User: A phenylalanine on a helix, beside a lysine-bearing strand, marks this site on an SCP2 domain-containing protein. I want to follow a nanobody against it, one candidate at a time.

The target is: MAVSSPKEFMETVLPGKLLPEKLAGLDLTLQFSITGEKGGEWVLIIKDNKAEIKAGTVENPKITLKMKDEDYLKLVNGELSGQKAFMSGKLKFKGDMNTGIKLQKLGII

The starting nanobody is: EVQLVESGGGTVQPGGSLRLSCEVSGTGIRILVMGWDRQAPGKQRELVATISSDGITRYADSVKGRFAISRDKDKNTVYLEMNNLKPEDTAVYYCDVMILYIRRKEFDSSWGQGTQVTVSS

In silico complex, binder last:
Amino acid sequence: MAVSSPKEFMETVLPGKLLPEKLAGLDLTLQFSITGEKGGEWVLIIKDNKAEIKAGTVENPKITLKMKDEDYLKLVNGELSGQKAFMSGKLKFKGDMNTGIKLQKLGII
Amino acid sequence: EVQLVESGGGTVQPGGSLRLSCEVSGTGIRILVMGWDRQAPGKQRELVATISSDGITRYADSVKGRFAISRDKDKNTVYLEMNNLKPEDTAVYYCDVMILYIRRKEFDSSWGQGTQVTVSS
Repeated sequence: MAVSSPKEFMETVLPGKLLPEKLAGLDLTLQFSITGEKGGEWVLIIKDNKAEIKAGTVENPKITLKMKDEDYLKLVNGELSGQKAFMSGKLKFKGDMNTGIKLQKLGII
Repeated sequence: EVQLVESGGGTVQPGGSLRLSCEVSGTGIRILVMGWDRQAPGKQRELVATISSDGITRYADSVKGRFAISRDKDKNTVYLEMNNLKPEDTAVYYCDVMILYIRRKEFDSSWGQGTQVTVSS
């Protein structure tokens, strides 16, 4: 079902994508910075095969993802591929390349 | 470390033209995407145009048909030709790049200090 806002995705959809068996080997803190009127800041913490998503920011995150709210909605609703978003500059990612690939496989990006 | 040098901003009358340029330098990097963002007073920063390493261009709807992005791969320089400028185009324009640090296999993005474009009579 398509979501209507980044907040809806972060709070109601994304938790269901973060099943413990899929989190093995991940230890990260990812800062989402979504701009626009429906945007906001969220932090995803994955540690010990558990994930937590909360609103807010962390100081000096080593992994960040930045997108405009409209583009993020297209991404999470399957209307814009992560690869196309990245190569077009709509998705700005800072962090380890292999971690970026794992996040893509999880459906986070 | 990556350095970006923007130039070409200024003040023009409506209907005028400007050409922005941005030279990117750095050691051990591969430039994946180059582009331009802008931020007008009191507004959020918005994407204006991008060009990928394989030459695919994309534009914001508000500038399609008026702006053209191009790059010089030999100099790692990106240009923005801005034609038929309108007062709504007044903003600080930022060159930005998406890069890969080759040895440590890390993605990053960098942008410059910005160059002011003012469209007024």

How do they meet?

Advisor: That phenylalanine is the target's F86, followed by M87 and S88. The nanobody's CDR1 and CDR2 rest on this helix, while CDR3 reaches F86 and the stretch from K92 to M97. All structures and outcomes here are computed, and none has been checked by experiment. Numbering runs sequentially along each chain, without an antibody scheme.

User: What does R58N do in CDR2?

Advisor: It is predicted to strengthen binding greatly. The binder's R58 lies against target S88, whereas asparagine only grazes S88 and K90. Since contact shrinks, the benefit may come from removing a long, positive side chain near the target's lysines. This becomes the working design.

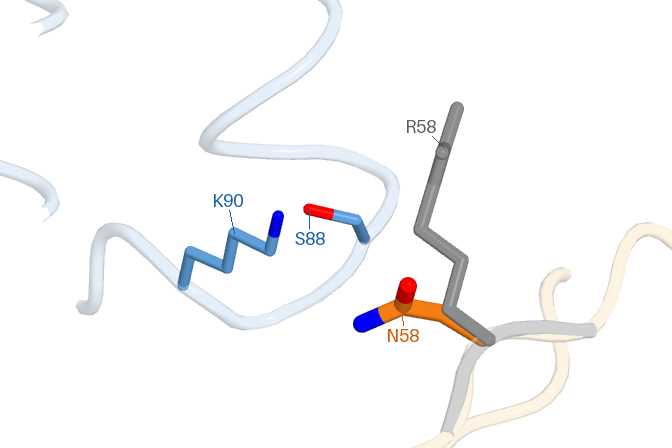
R58N near target S88 and K90, with the old side chain in gray, the new one in orange and target residues in blue. In every panel, a dashed line is a polar contact in that particular model; the description keeps to bonds found in a majority of the models.

User: And T50R with S53N, also in CDR2?

Advisor: The predicted effect is strongly negative. In the working design, T50 touches target S88 and hydrogen-bonds to its backbone, while S53 brushes M87. The candidate has no reliable placement on the target. Arginine may be too bulky and positive for the threonine's spot, though the two changes cannot be separated. Both are dropped.

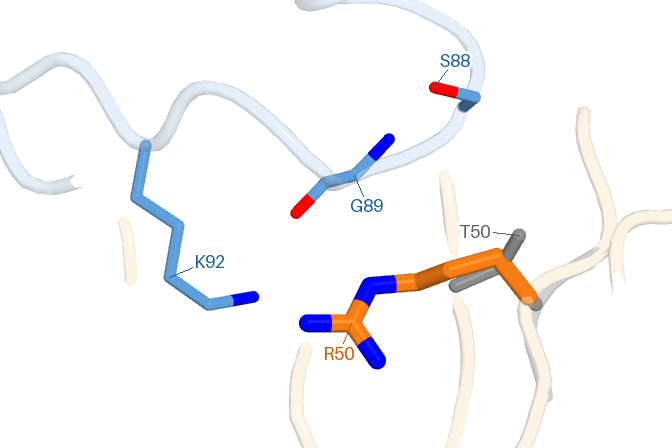
T50R laid onto the earlier design's pose, with target S88, G89 and K92.

User: What about R30I in CDR1?

Advisor: Predicted affinity is essentially unchanged. Neither arginine nor isoleucine holds a contact with the target, which probably explains why swapping charge for a hydrophobic group matters so little. R30 stays.

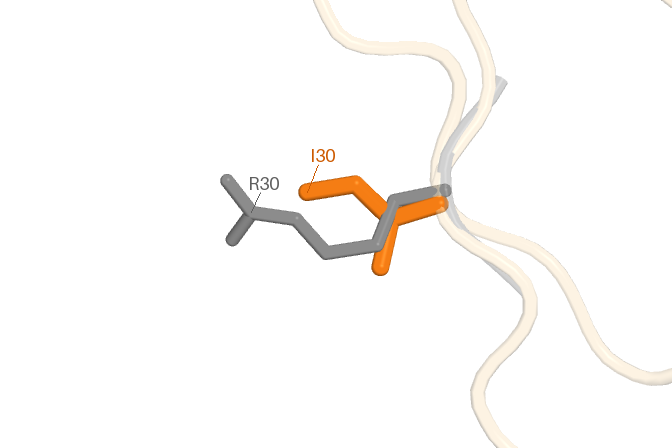
R30I, with no target residue close enough to draw.

User: How does R104S in CDR3 fare?

Advisor: It is expected to hurt. The binder's R104 just reaches the target's D96, and serine loses that touch. A loose attraction between opposite charges could be what is missed, although the contact is thin evidence. R104 stays.

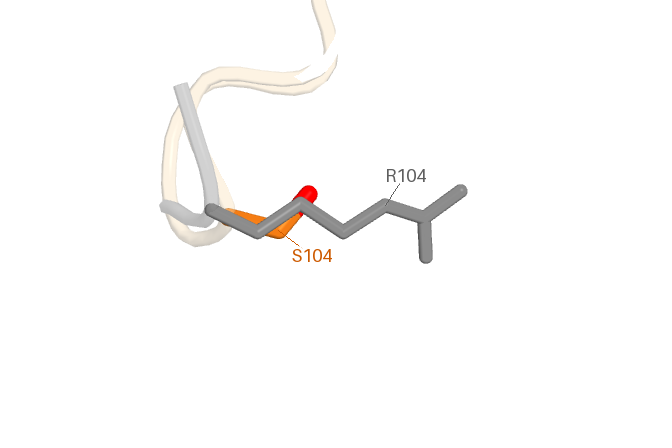
R104S, with no target residue near enough to be shown.

User: Suppose CDR3 takes M98V and D108I together.

Advisor: The modelled interface deteriorates sharply. The binder's M98 rests on target F86 and K92, and its D108 on K94; with both replaced, the prediction finds no dependable binding position. Valine's short, branched side chain may fit poorly, and isoleucine gives up a charge that complements lysine, but either could be responsible. Neither is kept.

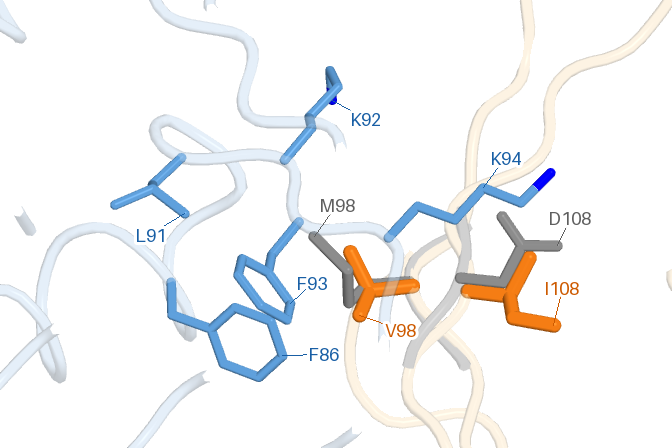
M98V and D108I laid onto the earlier design's pose, with target F86 and L91 through K94.

User: What happens with D96G and K105R in the same loop?

Advisor: Predicted affinity is far lower. The binder's D96 forms a salt bridge with target K92, and K105 lies on M97 and pairs with it backbone to backbone. The candidate cannot be docked with confidence. Arginine could in principle preserve a backbone bond, so I suspect glycine, which removes the charge and loosens the chain, but this pair does not isolate it. The working design stands.

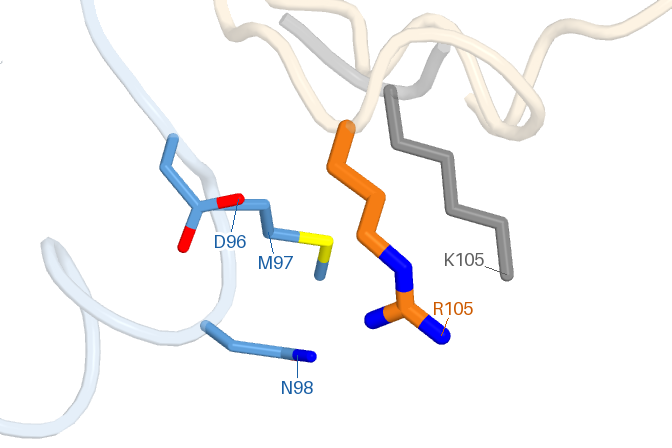
K105R beside target D96, M97 and N98.

User: And L32F in CDR1?

Advisor: The predicted effect is neutral. Leucine contacts target F86, and phenylalanine reaches both F86 and M87. This hydrophobic patch seems to accept the larger ring without rewarding it here, so L32 remains.

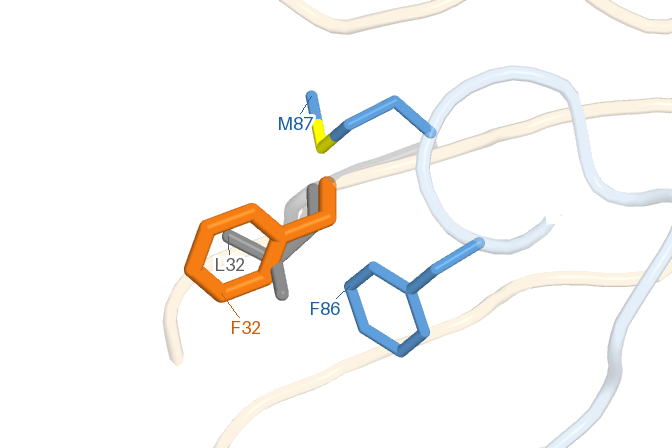
L32F against target F86 and M87.

User: What does S109R do in CDR3?

Advisor: It is predicted to weaken binding severely. S109 has no consistent target contact in this design, yet with arginine the complex has no trustworthy arrangement. A large cation near the target's K66 and K92 could bring both crowding and repulsion. Serine stays.

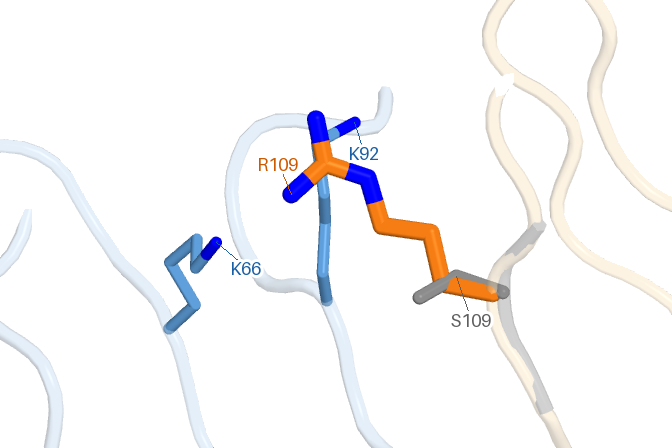
S109R laid onto the earlier design's pose, with target K66 and K92.

User: How about F107R, also in CDR3?

Advisor: That is expected to hurt badly. The binder's F107 nestles against target F86, F93 and M97, and its backbone hydrogen-bonds to that of G95. With arginine, no convincing complex emerges, plausibly because a charge is costly to bury among those nonpolar side chains. The change is discarded.

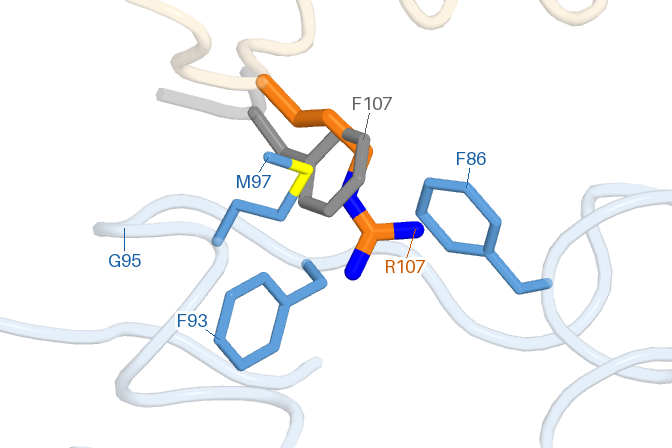
F107R laid onto the earlier design's pose, with target F86, F93, G95 and M97.

User: What about S52A in CDR2 with I99V in CDR3?

Advisor: The modelled interface improves. Binder position 52 skims target M87 as either serine or alanine, and position 99 has no stable contact before or after. The salt bridge from the binder's D37 to target K92 even disappears. The contacts do not explain the gain, and neither change can claim it alone. Both enter the working design.

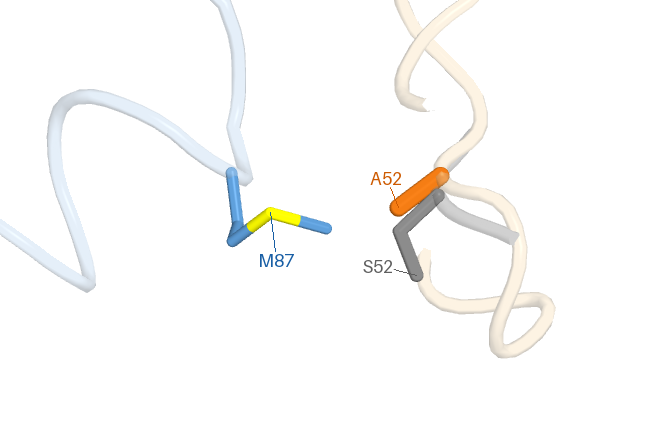
S52A next to target M87.

User: And M98N in CDR3?

Advisor: The predicted effect is positive. Methionine leans on target F86 and K92; asparagine keeps the F86 contact and hydrogen-bonds to the backbone of F86 and L91. Its small amide probably suits this spot because it can satisfy main-chain polar groups.

The surroundings adjust too. The binder's L32 gains contact with M87, V33 with S88, and D108 forms a salt bridge with K94, while T50 stops resting on S88 and E106 on G95. M98N is carried forward.

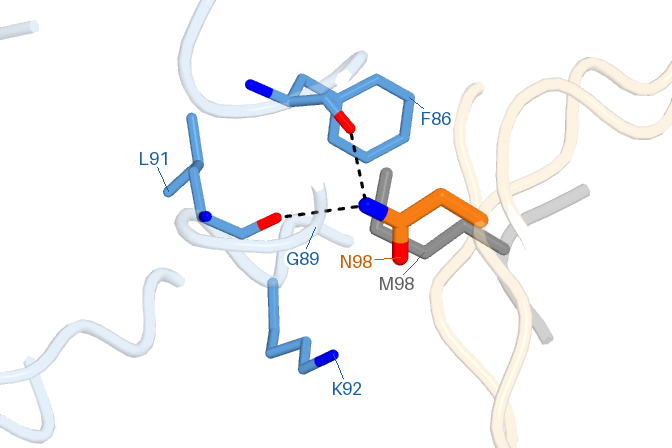
M98N among target F86, G89, L91 and K92.

User: What does S109R do in this working design?

Advisor: Predicted affinity is again much lower. By now S109 sits against target K92 and hydrogen-bonds to the backbone of F93, through its own backbone as well as its side chain. Arginine still touches K92, but loses the F93 bonds and brings its positive charge close to K66. The binder's L32 also loses M87, V33 loses S88, and N98 loses its bond to F86. This supports the idea of crowding and repulsion, and S109 is retained.

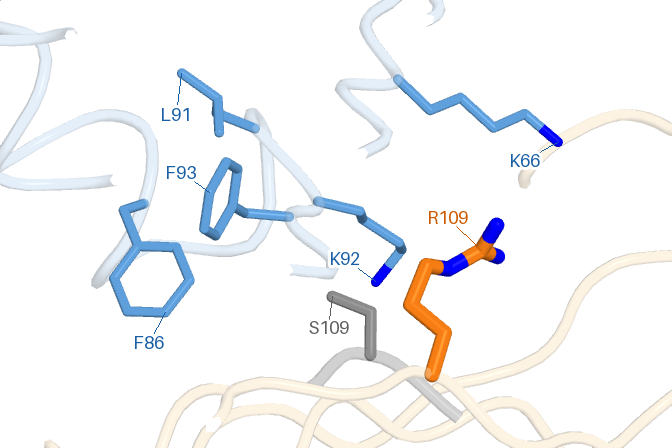
S109R with target K66, F86, L91, K92 and F93.

User: What if F107T comes with S109V?

Advisor: The modelled interface deteriorates drastically, leaving no credible docking. Threonine is probably too small and polar to replace F107 against target F86, F93 and M97, and valine lacks the hydroxyl that S109 offers the F93 backbone. Either loss could account for the result, and neither change is adopted.

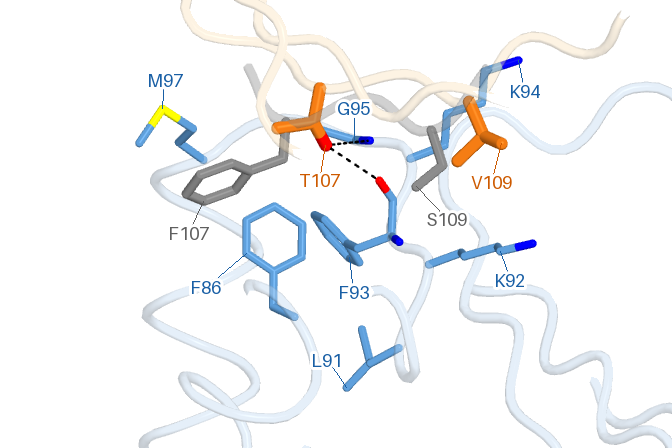
F107T and S109V with target F86, L91 through G95, and M97.

User: And S110G, one step further along?

Advisor: It is predicted to weaken binding. The binder's S110 only brushes target K94, and glycine makes no lasting contact. So small a loss hardly explains the result; extra flexibility beside S109 may contribute. S110 stays.

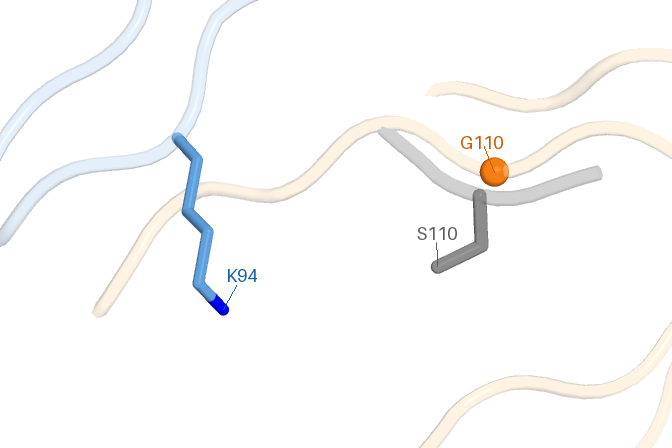
S110G near target K94.

User: How do N98W and V99W fare together?

Advisor: The predicted effect is heavily negative. The binder's N98 gives up its bonds to the F86 and L91 backbone, and the tryptophan lies on target K66, K92 and F93 instead. V99 grazes F86, while W99 finds no regular partner.

The nanobody shifts: D37 gains a salt bridge with K66, but L32 and V33 let go of the target's helix at M87 and S88. The added bulk apparently displaces it, though the blame cannot be divided. Both changes are dropped.

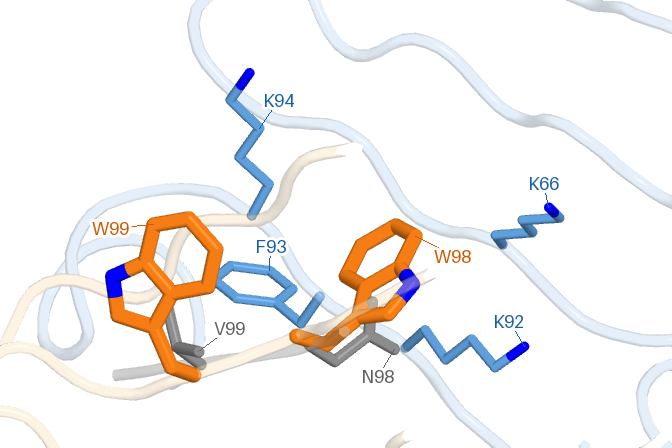
N98W and V99W, with the old binder laid onto the new pose, beside target K66, K92, F93 and K94.

User: What about D108V?

Advisor: It is expected neither to help nor to hurt. The salt bridge to target K94 gives way to faint contacts with F86, F93 and K94, and the binder's E106 regains G95. The bridge therefore seems replaceable. That casts some suspicion on M98V in the earlier pair with D108I, although the substitution and background differ. D108 remains.

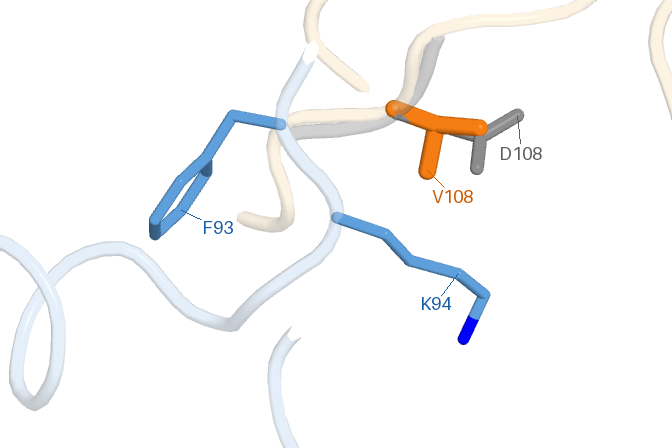
D108V beside target F93 and K94.

User: And L32F combined with F107L?

Advisor: Predicted affinity is higher. Binder position 32 contacts target F86 and M87 with either residue. L107 keeps the phenylalanine's contacts with F86, F93 and M97 and the backbone bond to G95, while E106 loses contact with the target's D96.

With the same partners at both positions, a subtler gain in hydrophobic fit is plausible. L32F alone was neutral, which points toward F107L or the pairing, but that was in an earlier design. Both are kept.

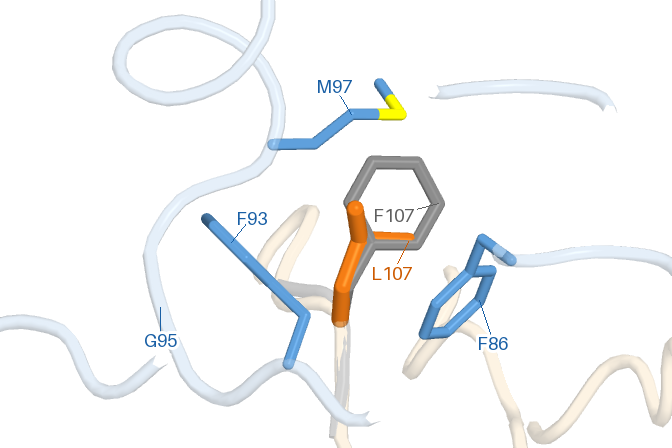
F107L against target F86, F93, G95 and M97.

User: Which design comes out best overall?

Advisor: The one just reached, carrying L32F, S52A, R58N, M98N, I99V and F107L. Its interface is modelled with confidence, and its predicted affinity is far higher than at the start.

Its sequence is: EVQLVESGGGTVQPGGSLRLSCEVSGTGIRIFVMGWDRQAPGKQRELVATIASDGITNYADSVKGRFAISRDKDKNTVYLEMNNLKPEDTAVYYCDVNVLYIRRKELDSSWGQGTQVTVSS

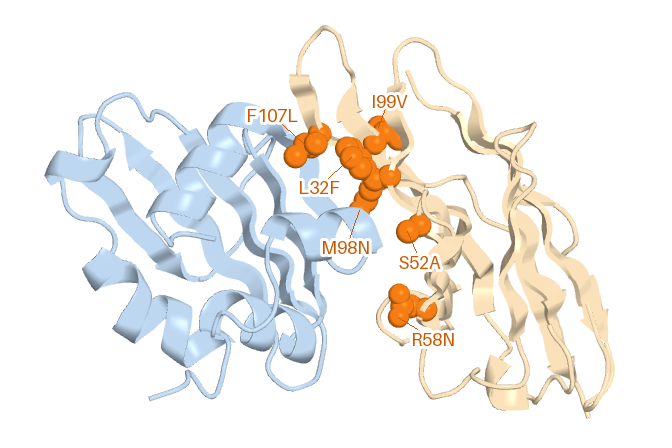
The whole final complex, with the target in pale blue, the binder in pale orange and side chains that differ from the start as orange spheres.

User: So what does this target want from a binder?

Advisor: The predictions favor hydrophobic cover around the target's F86. Binder position 107 needs a sizeable nonpolar side chain, leucine or phenylalanine, against F86, F93 and M97. Position 32 accepts the same pair over F86 and M87, with V33 alongside.

They also favor hydrogen bonds to the target's backbone: a compact amide at binder position 98 for F86 and L91, serine at 109 for F93, and main-chain pairing from 105 and 107 to M97 and G95. The binder's D96 is worth keeping opposite K92, though it was never changed alone, whereas the charge at 108 looks optional. Asparagine is preferred to arginine at 58, and R104 and S110 are best left in place despite their light contacts.

The main things to avoid are arginine in the hydrophobic patch at 107 or facing the target's lysines at 109 and, on the evidence of paired changes, arginine at 50 and tryptophans at 98 and 99.